# Designing a minibinder against a Cocleimonas copper(I)-binding protein

The binder covers a patch of β-strands and adjoining loops on a copper(I)-binding protein from Cocleimonas. This surface is rich in methionine, histidine and proline, with a few charged side chains among them. Structures and outcomes here are all computed, and no effect on binding has been tested experimentally.

The target, possibly one domain of the full protein: MSRTYQLTLILLCSFVLNACDNSKPEAEVETKKEVKTETKSEKKTEAKAEMSAADSITIVDPYIRAMPPGQKVTAMFMTMENSSPSLQDLVSADTTASEHAELHEHKMIDGMMKMGQVEKISVEANGSAALKPGGYHIMLIGLKKDLQPGEMVDIKLTFKDGSSKTVKTEVKKIAVN

The starting 76-residue helical binder: QEEEEEKFIKEEITEELIEELADYVVRSFGIDDGKVYEEAKDFLRELLKDFKKINEEEKREIRFLLWLFIYALQRQ

A model of the two together, with the target as the first chain:
Amino acid sequence: MSRTYQLTLILLCSFVLNACDNSKPEAEVETKKEVKTETKSEKKTEAKAEMSAADSITIVDPYIRAMPPGQKVTAMFMTMENSSPSLQDLVSADTTASEHAELHEHKMIDGMMKMGQVEKISVEANGSAALKPGGYHIMLIGLKKDLQPGEMVDIKLTFKDGSSKTVKTEVKKIAVN
Amino acid sequence: QEEEEEKFIKEEITEELIEELADYVVRSFGIDDGKVYEEAKDFLRELLKDFKKINEEEKREIRFLLWLFIYALQRQ
Repeated sequence: MSRTYQLTLILLCSFVLNACDNSKPEAEVETKKEVKTETKSEKKTEAKAEMSAADSITIVDPYIRAMPPGQKVTAMFMTMENSSPSLQDLVSADTTASEHAELHEHKMIDGMMKMGQVEKISVEANGSAALKPGGYHIMLIGLKKDLQPGEMVDIKLTFKDGSSKTVKTEVKKIAVN
Repeated sequence: QEEEEEKFIKEEITEELIEELADYVVRSFGIDDGKVYEEAKDFLRELLKDFKKINEEEKREIRFLLWLFIYALQRQ
């Protein structure tokens, strides 16, 4: 005869949902049993307890400004929050959406507004740094296509310690009032 | 008393405002070229076509975006 034993896949999940007594078992005050402590808690000495810059920096409210069609430049803005006890430096950015990404500052110098590339943007220990119009920003130069509002663009941020993280960044239009 | 009140004061979009914005930004590059000035005004007209009024905060961002536009023109 044949050996058509092929039915095992159908009923396996209907049995586990009866874990509903999880909320009433006062008997469970005993549960601390299953967790023999942590015997493994002390991994290794903290010889590498320090977090990388990428791990210490949280990116808050990142966005790229949508420009009129055909424009080859735009900027990315965000706030960096540093949970580390050490100053951290953002030193570069990269994206496939443009030919170049540069760290810039826009400020008044000698009575004229000037935009200049900077080597780094520092975030003080336990502090924050804002990138905003008229201040620090990441300039995207040589956009390979028009970026549409609502589109998500990956921006790789690299820090002075060599660590990096990629930020999914929404393209936003100026709000119309 | 003038701490934040400028956020609530809005200007209408007029050709005079566009000329003012273009002149301010183009001069900040040290450029004296009528063609660049006309391109700056055209950029602003496209950027602002859906705006009726702007406040000072919006005006600062608009100047920044025009600055990016002119910067790109110089690097082409």

Each mutant is built on the running best and compared with it. Mutations always name binder residues.

## 1. F64W and L68A

Both positions lie in binder helix 4. F64 rests against target F77, H106, P133, G134 and H137, and L68 against target T74, A75 and M115.

The calculation strongly disfavors this mutant. W64 loses target F77, while A68 reaches only target M139. An oversized ring or a gap left by leucine could be responsible.

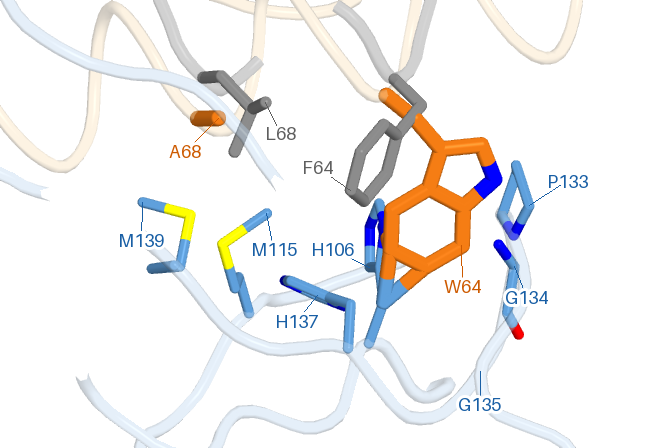
F64W and L68A near target H106, M115, H137 and M139, with old side chains gray, new ones orange and target residues blue. Dashes in these pictures mark polar contacts in a single prediction; the text goes by what most predictions agree on, which may be fewer bonds.

## 2. E61S

In helix 4, E61 forms a salt bridge with target R65 and touches target P133.

The mutation is disfavored by the calculation. Serine, short and uncharged, holds neither partner, which suggests that glutamate's reach and charge matter here.

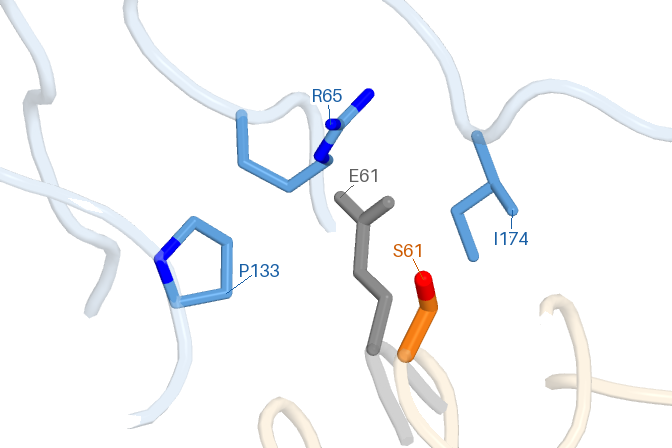
E61S with target R65, P133 and I174.

## 3. E46M

E46, in helix 3, lies against target P68.

The calculation is indifferent to this swap. Methionine meets the same proline, so the contact probably needs no negative charge.

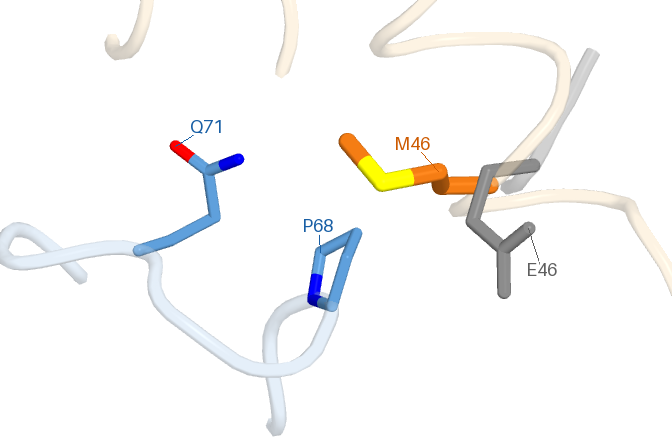
E46M beside target P68 and Q71.

## 4. L47W

Its helix 3 neighbor, L47, contacts target P68 and I174.

This mutant is heavily disfavored. Tryptophan adds target M67, but binder E61 loses target P133 and binder L65 loses target I174. The bulky ring may push helix 4 out of place.

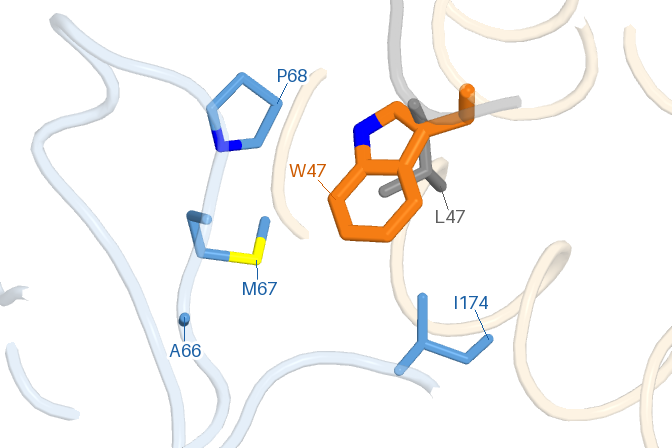
L47W with target M67, P68 and I174.

## 5. S28R

S28 sits in helix 2, against target M113.

The calculation sees no real difference. Arginine only grazes target G111, M112 and M113, apparently finding little use for its charge, while binder F51 picks up target A175.

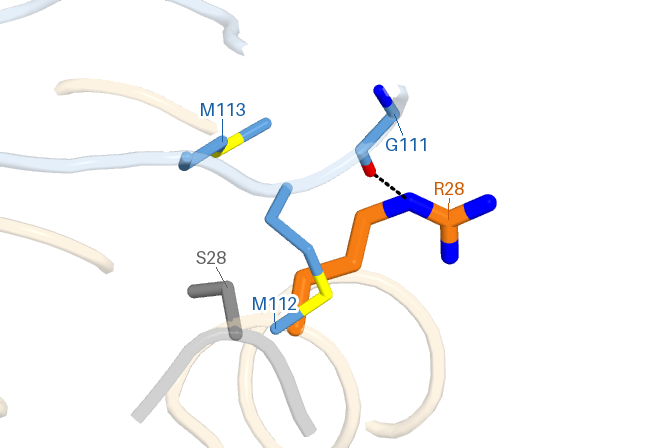
S28R near target G111, M112 and M113.

## 6. F43M and E61S

F43, in helix 3, covers target M67, P68 and Q71, while E61 pairs with target R65.

Together, the mutations are strongly disfavored. M43 loses target M67, and S61 merely brushes target R65. E61S alone costs less, so losing the broad phenyl ring probably adds to the penalty.

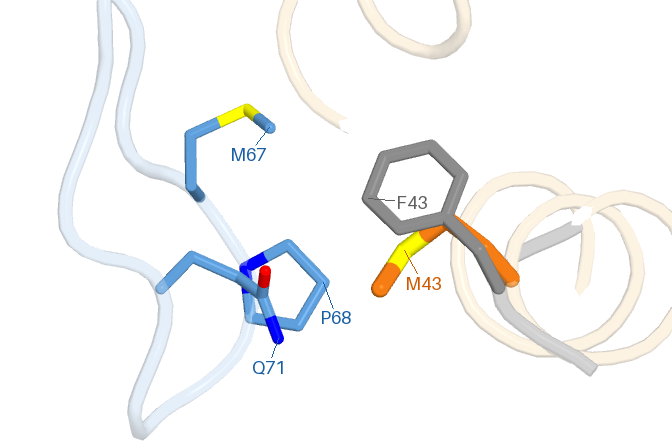
F43M with target M67, P68 and Q71.

## 7. W67A

W67, in helix 4, leans on target H106, M113 and M115.

The calculation favors this mutant, and it becomes the running best. Alanine keeps only target M113, but binder V25 now reaches that methionine too, and binder Y71 gains target G116. Removing the large ring plausibly lets the surrounding residues settle closer.

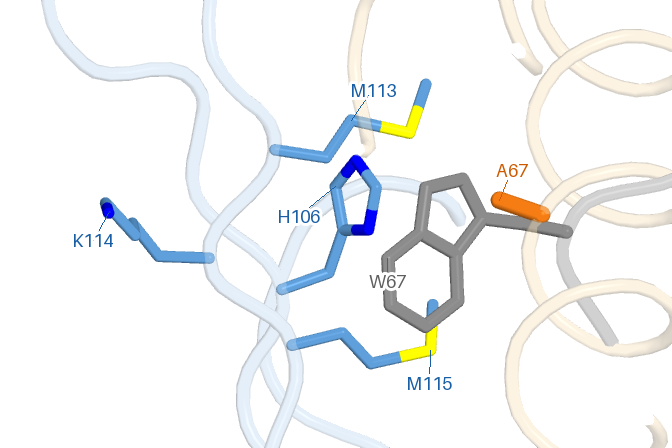
W67A with target H106, M113 and M115.

## 8. I13K

I13 occupies a binder loop and has no lasting contact with the target.

The outcome is essentially unchanged. Lysine also stays off the target, whose I174 trades binder L65 for binder I62 at no apparent cost.

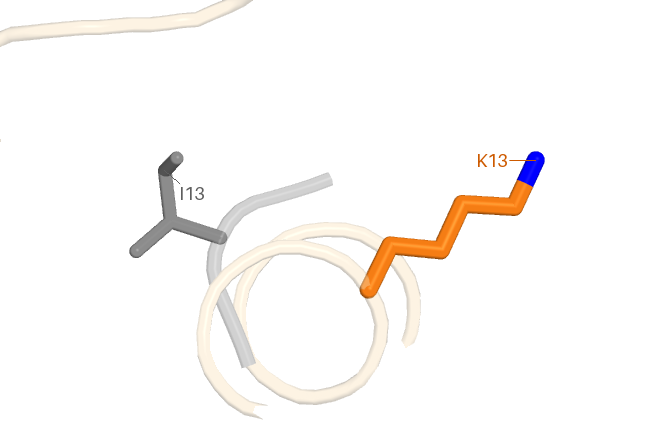
I13K, with the old binder laid onto the new pose and no target residue close enough to draw.

## 9. R75N

Near the end of helix 4, R75 makes a salt bridge with target E102.

The calculation has no preference here. Asparagine makes no stable target contact, so this bridge seems dispensable, perhaps because water competes for charges at the helix end.

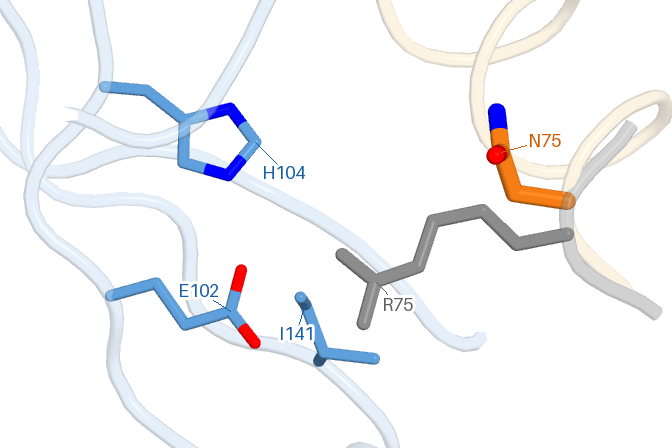
R75N near target E102, H104 and I141.

## 10. K52L

The loop residue K52 just skims target N177.

This mutation is neither favored nor disfavored. Leucine lets go of that marginal contact and finds no nonpolar partner on the target.

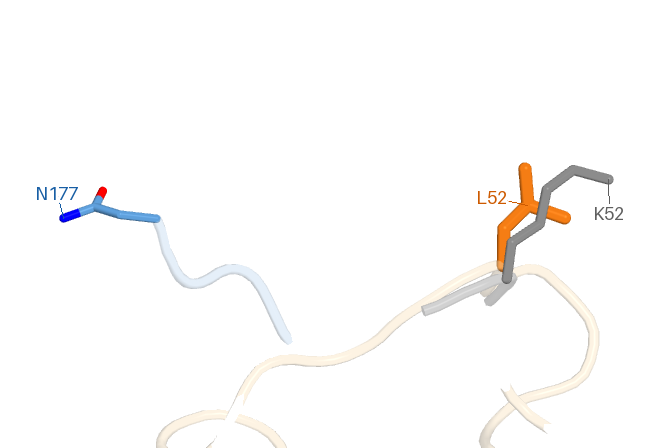
K52L beside target N177.

## 11. S28L and L47Y

In the running best, S28 touches target M113 and shares a backbone hydrogen bond with it. L47 rests on target P68.

The calculation disfavors the pair by a wide margin. L28 keeps its contacts and adds target M108. Y47 adds target M67 and I174, while binder L65 loses I174. The resemblance to L47W suggests crowding at position 47, though S28L may contribute.

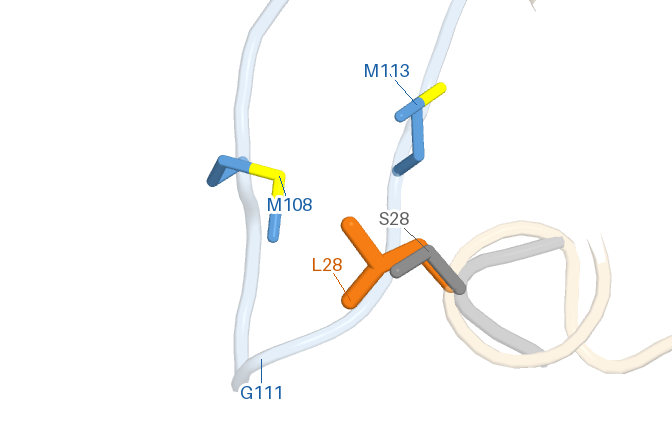
S28L with target M108, G111 and M113.

## 12. L68S and Y71W

L68 now contacts target T74, M115, H137 and M139. One helical turn along, Y71 meets target H104, M115, G116 and M139.

This combination is disfavored. S68 retains only target M139, W71 exchanges target G116 for I141, and binder F64 shifts from target G134 to A75. Lost leucine packing could explain the result, but this mutant alone cannot separate the mutations.

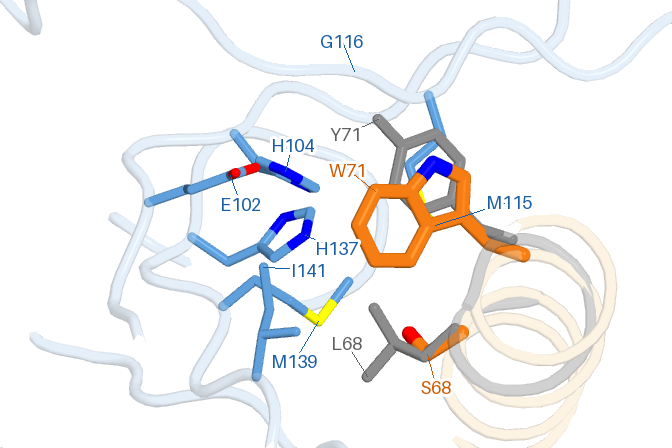
Y71W and L68S among target H104, M115, M139 and I141.

## 13. K10E and L68R

K10, in a loop, lightly touches target N177, while L68 sits among target T74, M115, H137 and M139.

The mutant is sharply disfavored by the calculation. E10 keeps the light contact. R68 hydrogen-bonds to target H104 and H137 but loses T74, and binder E61 and F64 lose target P133 and M115, respectively. Burying a long, charged side chain probably costs more than the hydrogen bonds repay, although K10E is not tested separately.

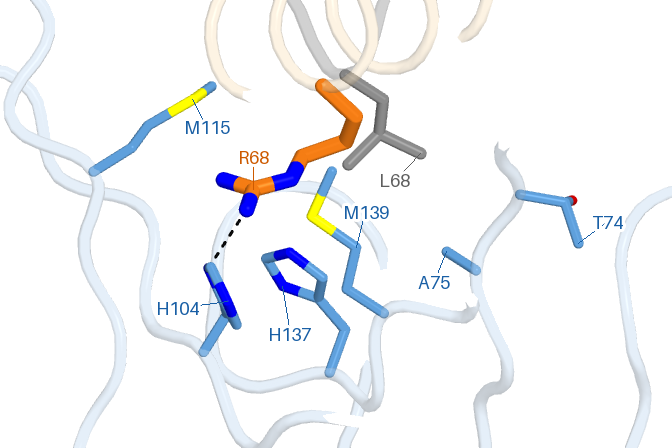
L68R with target H104, M115, H137 and M139.

## 14. I62V

I62, in helix 4, makes only glancing contact with target I174.

The calculation rates the two designs about equally. Valine makes the same faint contact, so the missing carbon likely does little at the interface.

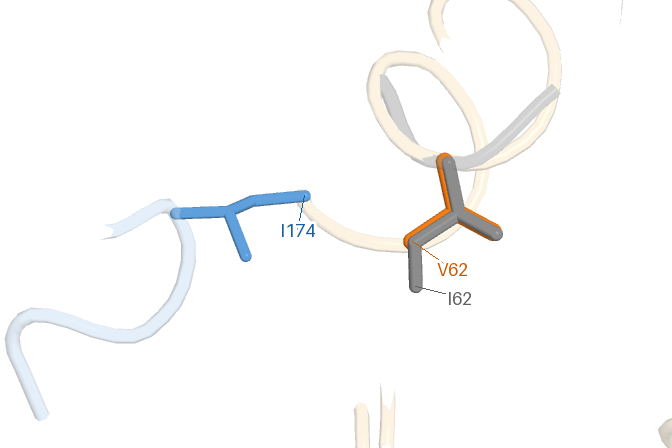
I62V beside target I174.

## 15. Y71W

Here Y71, which meets target H104, M115, G116 and M139, is mutated alone.

The result is about even. Tryptophan again trades target G116 for I141, while binder L68 loses target M139 and binder R75 loses its salt bridge. Either ring seems acceptable, which points to L68S as the liability in mutant 12.

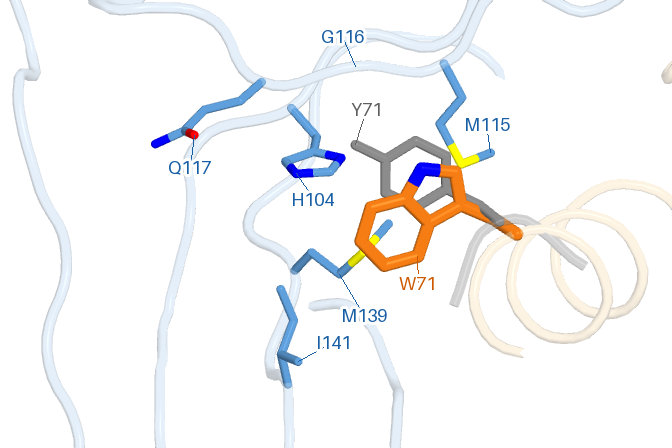
Y71W with target H104, M115, M139 and I141.

## 16. L65V and A72Y

In helix 4, L65 contacts target R65, M67 and I174, and A72 touches target V73.

This pair is favored by the calculation and becomes the running best. V65 gives up target I174, while Y72 spreads across target K72, V73 and I141. Binder L68 loses target H137 and M139, and binder Y71 loses target G116. Tyrosine may help by covering surface beyond alanine's reach, but neither mutation can be credited alone.

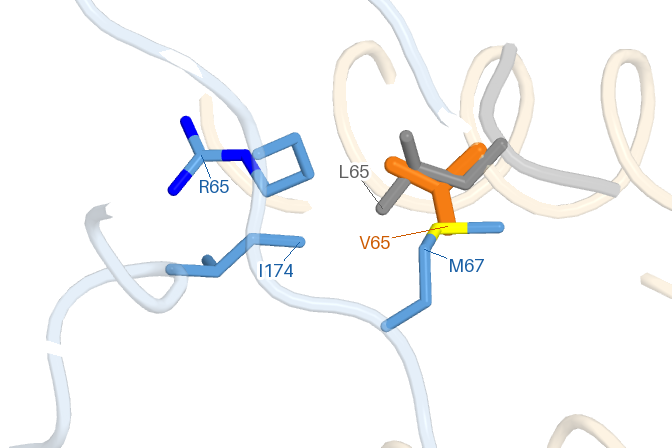
L65V with target R65, M67 and I174.

## The resulting design

The best design overall carries W67A, L65V and A72Y. The calculation favors it strongly over the start and predicts its interface with confidence.

Its sequence: QEEEEEKFIKEEITEELIEELADYVVRSFGIDDGKVYEEAKDFLRELLKDFKKINEEEKREIRFVLALFIYYLQRQ

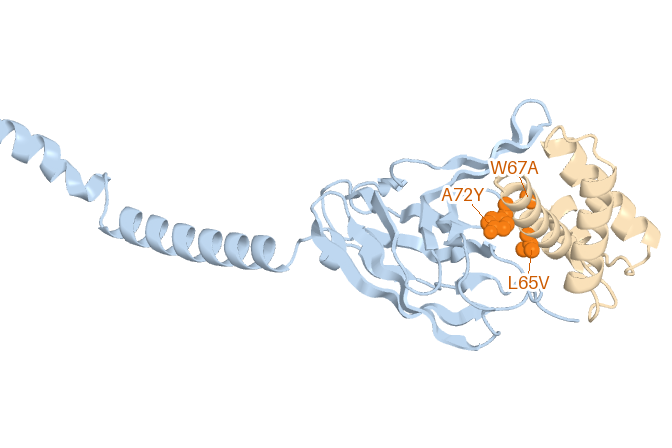
The final complex, with the target pale blue, the binder pale orange and side chains that differ from the start as orange spheres.

## What the predictions favor

Binder helix 4 carries most of the modelled interface. The predictions favor glutamate at 61, facing target R65, and support keeping F64 against target F77, H106 and H137 and L68 against target M115. Position 67 does better with alanine than tryptophan, while 71 accepts tyrosine or tryptophan over target H104 and M139. Valine at 65 and tyrosine at 72 are favored as a pair.

On helix 3, the predictions support keeping F43 and the moderately sized L47 against the target loop around P68. Binder positions 13, 46, 52, 62 and 75 tolerate the substitutions tried.

Avoid large aromatics at 47 and serine at 61. Small or charged residues at 68, tryptophan at 64 and methionine at 43 also look risky, though they appear only in double mutants. On this surface, predicted binding seems to depend more on how well a side chain fits than on how much of the target it touches.